# Reading a minibinder's interface with a RES domain-containing protein

The target, a RES domain-containing protein from a Gammaproteobacteria bacterium: MRVSRLAAAPFARSRKEAFSGQGGLQASARWHTAGRAVVYAAQSLSLAALEILVHLKQTNDLQPFRFFVAEIPEKFILMPPSYPARWQTEYRISRAFGDAWLKASERPVLRVPSLITPGEWNFLLNPLQRDFSLKWVIAGPSTYTFDHRLLEQS

The starting design, a helical minibinder of 88 residues: MSLKERAERALDELKRLAEKLRANPYDLEVYIKLNQRYPEAKEIGKEAEESGAREVLRIMKEIFQIMYEATGGKSEELKEYADYYSRR

Computed backbone of the complex, before any changes:
């Protein structure tokens, strides 16, 4: 299964750095509480860009980006048949779900639904799980620049 | 371990997890453990179909019914599996 990782250039100078999970140590996101090594990727580069763009419009934060492509064997991906009620509207629920998955450490990759694009998927990667491999990364670092029209008020 | 033994062990674990989740529906550690049994259950069911193991197929009905109910009865995917094995 191919996934795309899009990250700010200062944190993505190499494959090892971009997949280190250091960002998860510094800040919470939808599926984890800060203090946890975790990497966010999307089913496509376009979805990865949309996930970032929502925050850029909110903060007006402009910086260069890098993208990577990983090919992950499906046996390493937990694809839950269900997700806890209210994960969409309550960060405490979605974060607790991801934190529990990281703690269990049974598989290196978790498939999770995208809030902003229904029917599409994001992926959490645990770089500390024993089956995690940088050899999955088949492309990148590659330069990514948001088209200026995406940052214009519509 | 035989296919039947694998199915029986999976069922026993699911019953235990489902009981814990009924006692505390917000225990997300138990919730994720239950979800992690899903790939194994699918594999056992596939092997049972291929070998015609009717006793195991009856166990699979119970396995997917428990998973469906324990996760809140909202998963279309689990409902499809539970319905599938109910017809076997």

The site on the target includes a proline-rich loop from L78 to P84 and a helical face bearing F97, A100 and W101, bordered by the charged R92, K103, E106 and R107. The binder meets it mainly through helix 2.

All structures and shifts in binding here are computed, and none has been checked by experiment. Each variant is compared with its parent, the best design so far.

## E29R

What happens when the binder's glutamate 29, in helix 2, becomes arginine?

Prediction: Computed binding goes down. In the parent, E29 lies against target K103 and forms a salt bridge with it, whereas the variant cannot be placed reliably on the target. Arginine probably turns an attraction into a repulsion between positive charges.

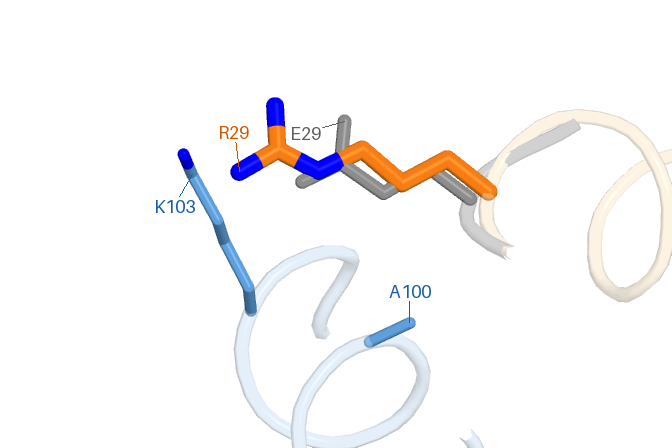
E29R near target A100 and K103, with the old side chain gray, the new one orange and target residues blue. The close-ups each come from a single predicted structure, whose polar contacts are dashed; the text follows the consensus of the predictions, so the two can differ.

## P39W

How does tryptophan fare in place of proline 39 in helix 2?

Prediction: P39W is expected to be a weaker binder. The compact proline rests against target R107, and with tryptophan no dependable complex emerges. Proline often strains a helix, but a large double ring may not fit here.

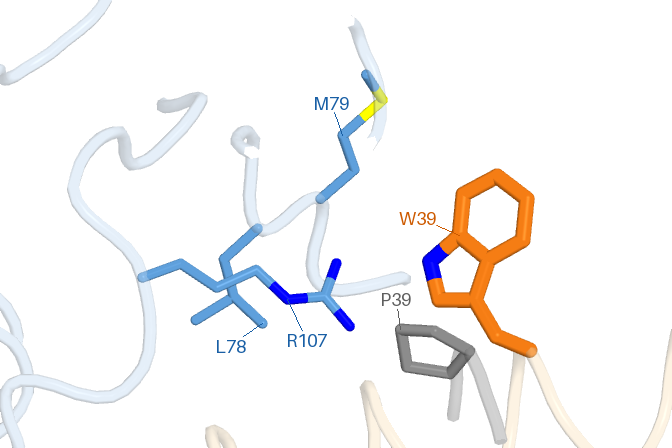
P39W with target L78, M79 and R107.

## P39Y

And tyrosine at the same position?

Prediction: P39Y also scores below the parent. Proline's contact with target R107 gives way to an uncertain docking. Both aromatics may be too bulky, or proline may shape the helix in a useful way. P39 stays.

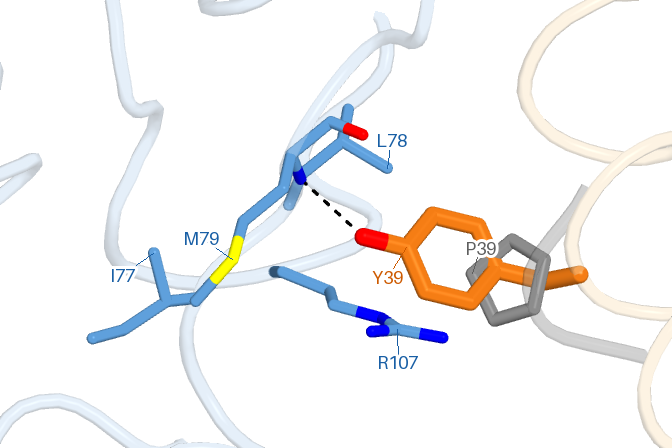
P39Y with target I77, L78, M79 and R107.

## Y31N

What follows when tyrosine 31, in helix 2, becomes asparagine?

Prediction: The variant is predicted to bind worse. Y31 nestles against target S82, Y83, P84 and F97, hydrogen bonding to S82 and the backbone of Y83. The variant has no trustworthy placement. Asparagine can form hydrogen bonds too, but presumably lacks the ring's reach and surface.

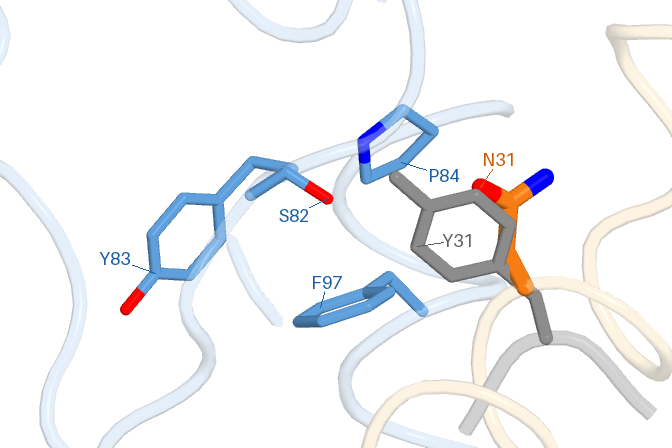
Y31N among target S82, Y83, P84 and F97.

## Y31V

Suppose position 31 takes valine instead?

Prediction: Y31V scores below the parent. Its bound arrangement is unresolved, but a short, nonpolar side chain cannot supply tyrosine's hydrogen bonds to the target loop, and probably leaves a gap beside target F97.

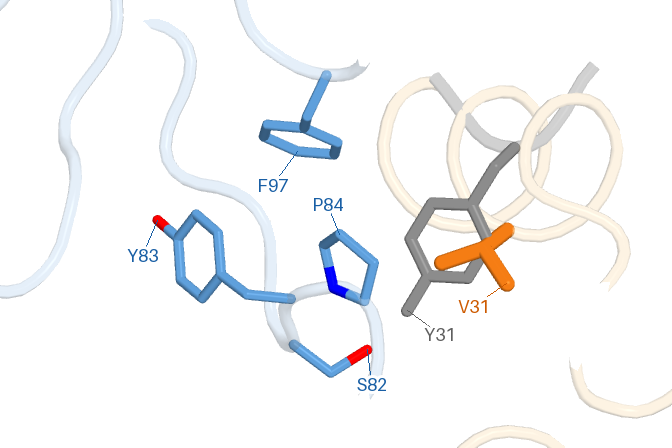
Y31V among target S82, Y83, P84 and F97.

## R37H

What does histidine do in place of arginine 37 in helix 2?

Prediction: Computed binding falls. R37 forms a salt bridge with target E106, and the variant finds no convincing fit. Histidine is shorter and mostly uncharged at neutral pH, so it is unlikely to keep that pairing.

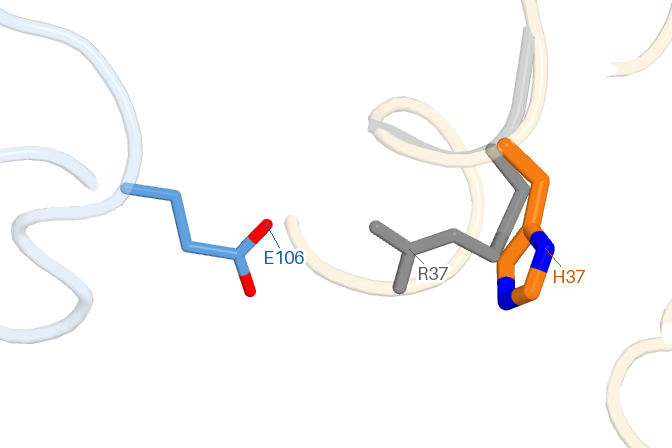
R37H laid onto the earlier design's pose, beside target E106.

## Q36F

How does the design respond when glutamine 36, in helix 2, becomes phenylalanine?

Prediction: Computed binding is about unchanged. Q36 touches target L78 and E106, while F36 keeps L78 and exchanges E106 for target W101 and A104. Binder N35 gains a hydrogen bond to target S82, but binder L28 loses target F97, and binder R37 loses its salt bridge to E106. The gains and losses plausibly cancel, and the mutation is not kept.

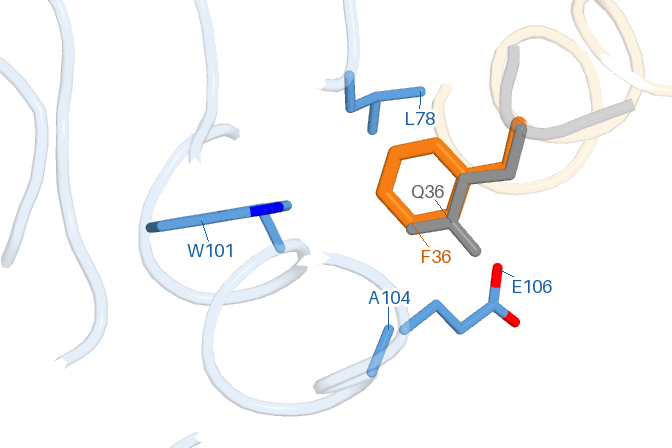
Q36F with target L78, W101, A104 and E106.

## Y31I

What about isoleucine at the binder's position 31?

Prediction: Y31I is expected to be a weaker binder. Where tyrosine spans the target's loop and F97, isoleucine yields no reliable complex. Taken with asparagine and valine, this suggests that neither polarity nor hydrophobicity alone replaces a hydroxyl-bearing ring.

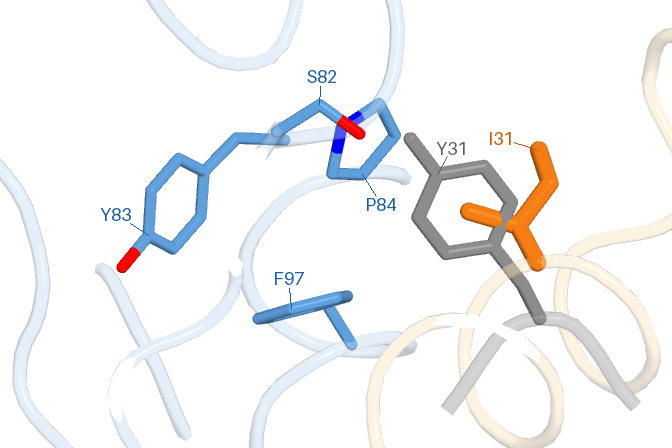
Y31I among target S82, Y83, P84 and F97.

## I32V

What comes of shortening isoleucine 32, in helix 2, to valine?

Prediction: I32V is predicted to bind better. Both side chains sit against target F97, A100 and W101, so the contacts do not explain the gain. Perhaps the smaller one settles more easily between the aromatic rings. This variant becomes the parent.

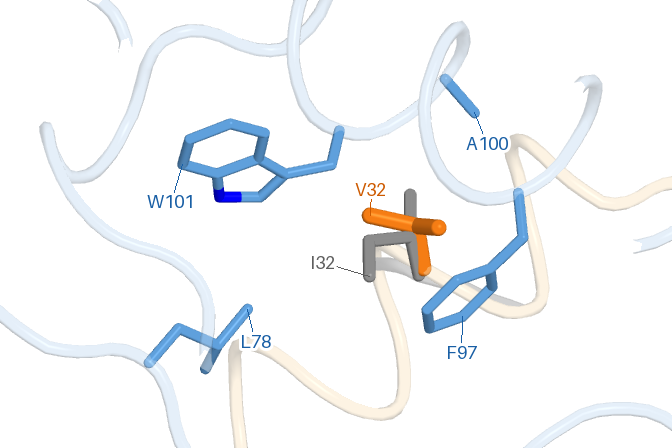
I32V with target L78, F97, A100 and W101.

## R37H with V32

How does R37H fare now that the binder carries V32?

Prediction: It scores far below the new parent. R37 still pairs with target E106 in that parent, and histidine again leaves the docking in doubt. Valine apparently cannot make up for the missing charge.

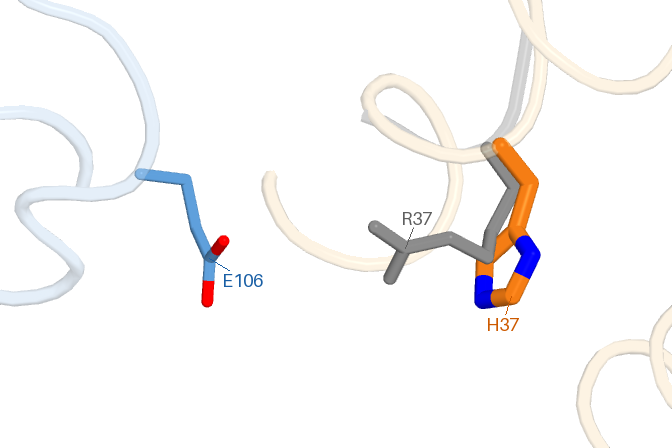
R37H beside target E106.

## R37E

And if position 37 becomes glutamate?

Prediction: Computed binding drops sharply. The mutation puts an acid where arginine meets the acidic target E106, and no credible bound arrangement results. Repulsion is likely, though histidine suggests that simply losing arginine is costly. R37 stays.

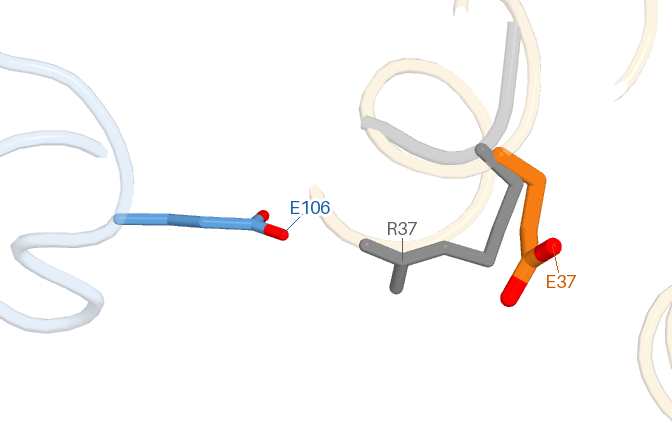
R37E beside target E106.

## Y31R

What happens with arginine in place of the binder's tyrosine 31?

Prediction: Y31R is expected to be a much weaker binder. Its position on the target cannot be pinned down. Arginine offers length and hydrogen bond donors, but like the other replacements it lacks the aromatic ring that seems to suit target P84 and F97.

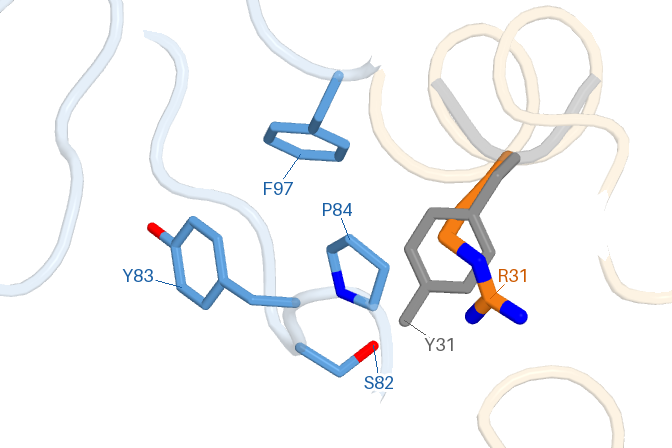
Y31R among target S82, Y83, P84 and F97.

## K74T

What is the effect of changing lysine 74, in the loop between helices 3 and 4, to threonine?

Prediction: Computed binding goes up by a large margin. Neither residue keeps steady contact with the target, so the effect appears indirect. Nearby, binder T71 now meets target S82, and binder E77 meets target P81. Binder Q36 gains a hydrogen bond to target E106 while letting go of target L78. Threonine may reshape the loop and bring its flanking helices closer to the target. K74T joins I32V in the parent.

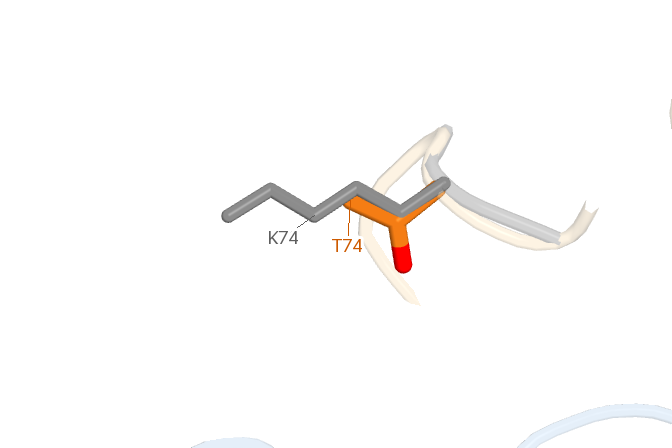
K74T, with no target residue close enough to be drawn.

## Y26E

How does glutamate compare with tyrosine at position 26, in the loop before helix 2?

Prediction: Y26E scores above the parent. There, Y26 hydrogen bonds to target R86 and the backbone of target A85, and leans on target R86 and I93. E26 trades these for a salt bridge with target R92. A charge pair may suit this rim of the site better than a bulky ring. The mutation is carried forward.

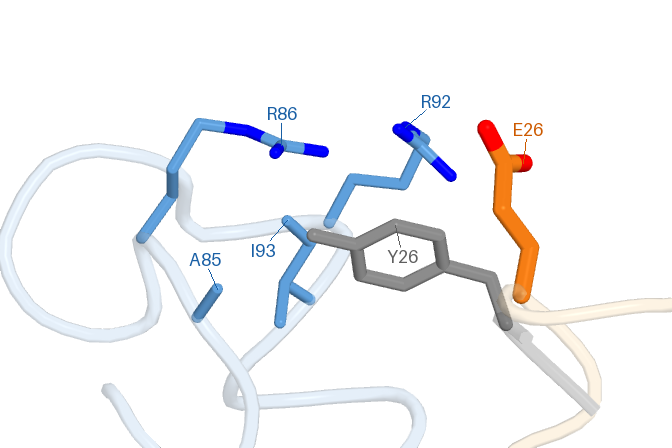
Y26E with target A85, R86, R92 and I93.

## Y38V

What if tyrosine 38, in helix 2, becomes valine?

Prediction: The variant is predicted to bind far worse. Valine still touches target P81, as tyrosine does, but target S82 loses a hydrogen bond from binder N35 and its contact with binder T71. New contacts, from binder E29 to target K103 and from binder Q36 to target L78, evidently do not compensate. The broad ring may cover the proline better and steady the fit along that loop. Y38 stays.

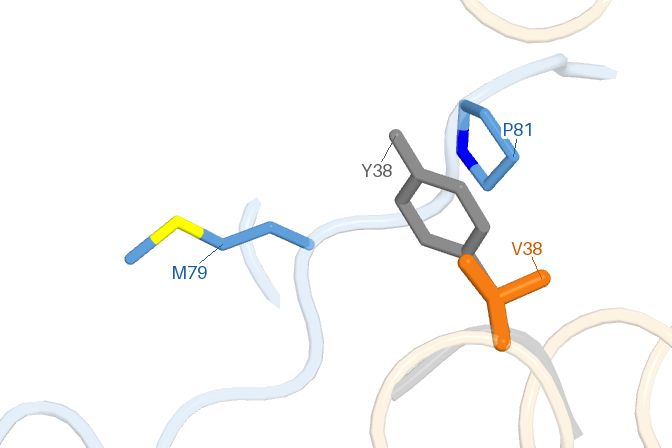
Y38V with target M79 and P81.

## What this target wants

The best design carries Y26E, I32V and K74T. It is predicted to bind far better than the start, and its interface is modelled with confidence.

Its sequence: MSLKERAERALDELKRLAEKLRANPEDLEVYVKLNQRYPEAKEIGKEAEESGAREVLRIMKEIFQIMYEATGGTSEELKEYADYYSRR

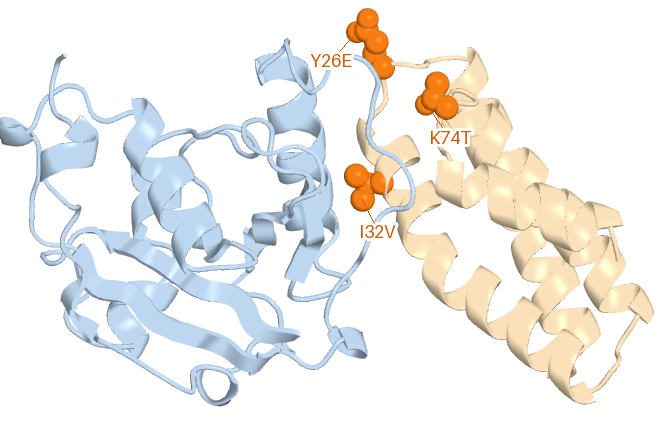
The final complex, with the target pale blue, the binder pale orange and the side chains changed by Y26E, I32V and K74T as orange spheres.

The predictions favor aromatic rings against the target's proline-rich loop: binder Y31 for packing and hydrogen bonds, and Y38 against target P81, with binder N35 hydrogen bonding to target S82. The target's helical face takes nonpolar side chains at binder positions 28 and 32, with valine preferred to isoleucine at 32.

Around this core, they favor complementary charges, with binder E26, E29 and R37 facing target R92, K103 and E106 respectively. Threonine is preferred to lysine at binder position 74, despite having no steady target contact.

In the binder, the predictions argue against reversing the charge at 29, replacing R37 with histidine or glutamate, giving up the ring at 31 or 38, and exchanging P39 for a large aromatic. Phenylalanine at 36 brings no computed advantage.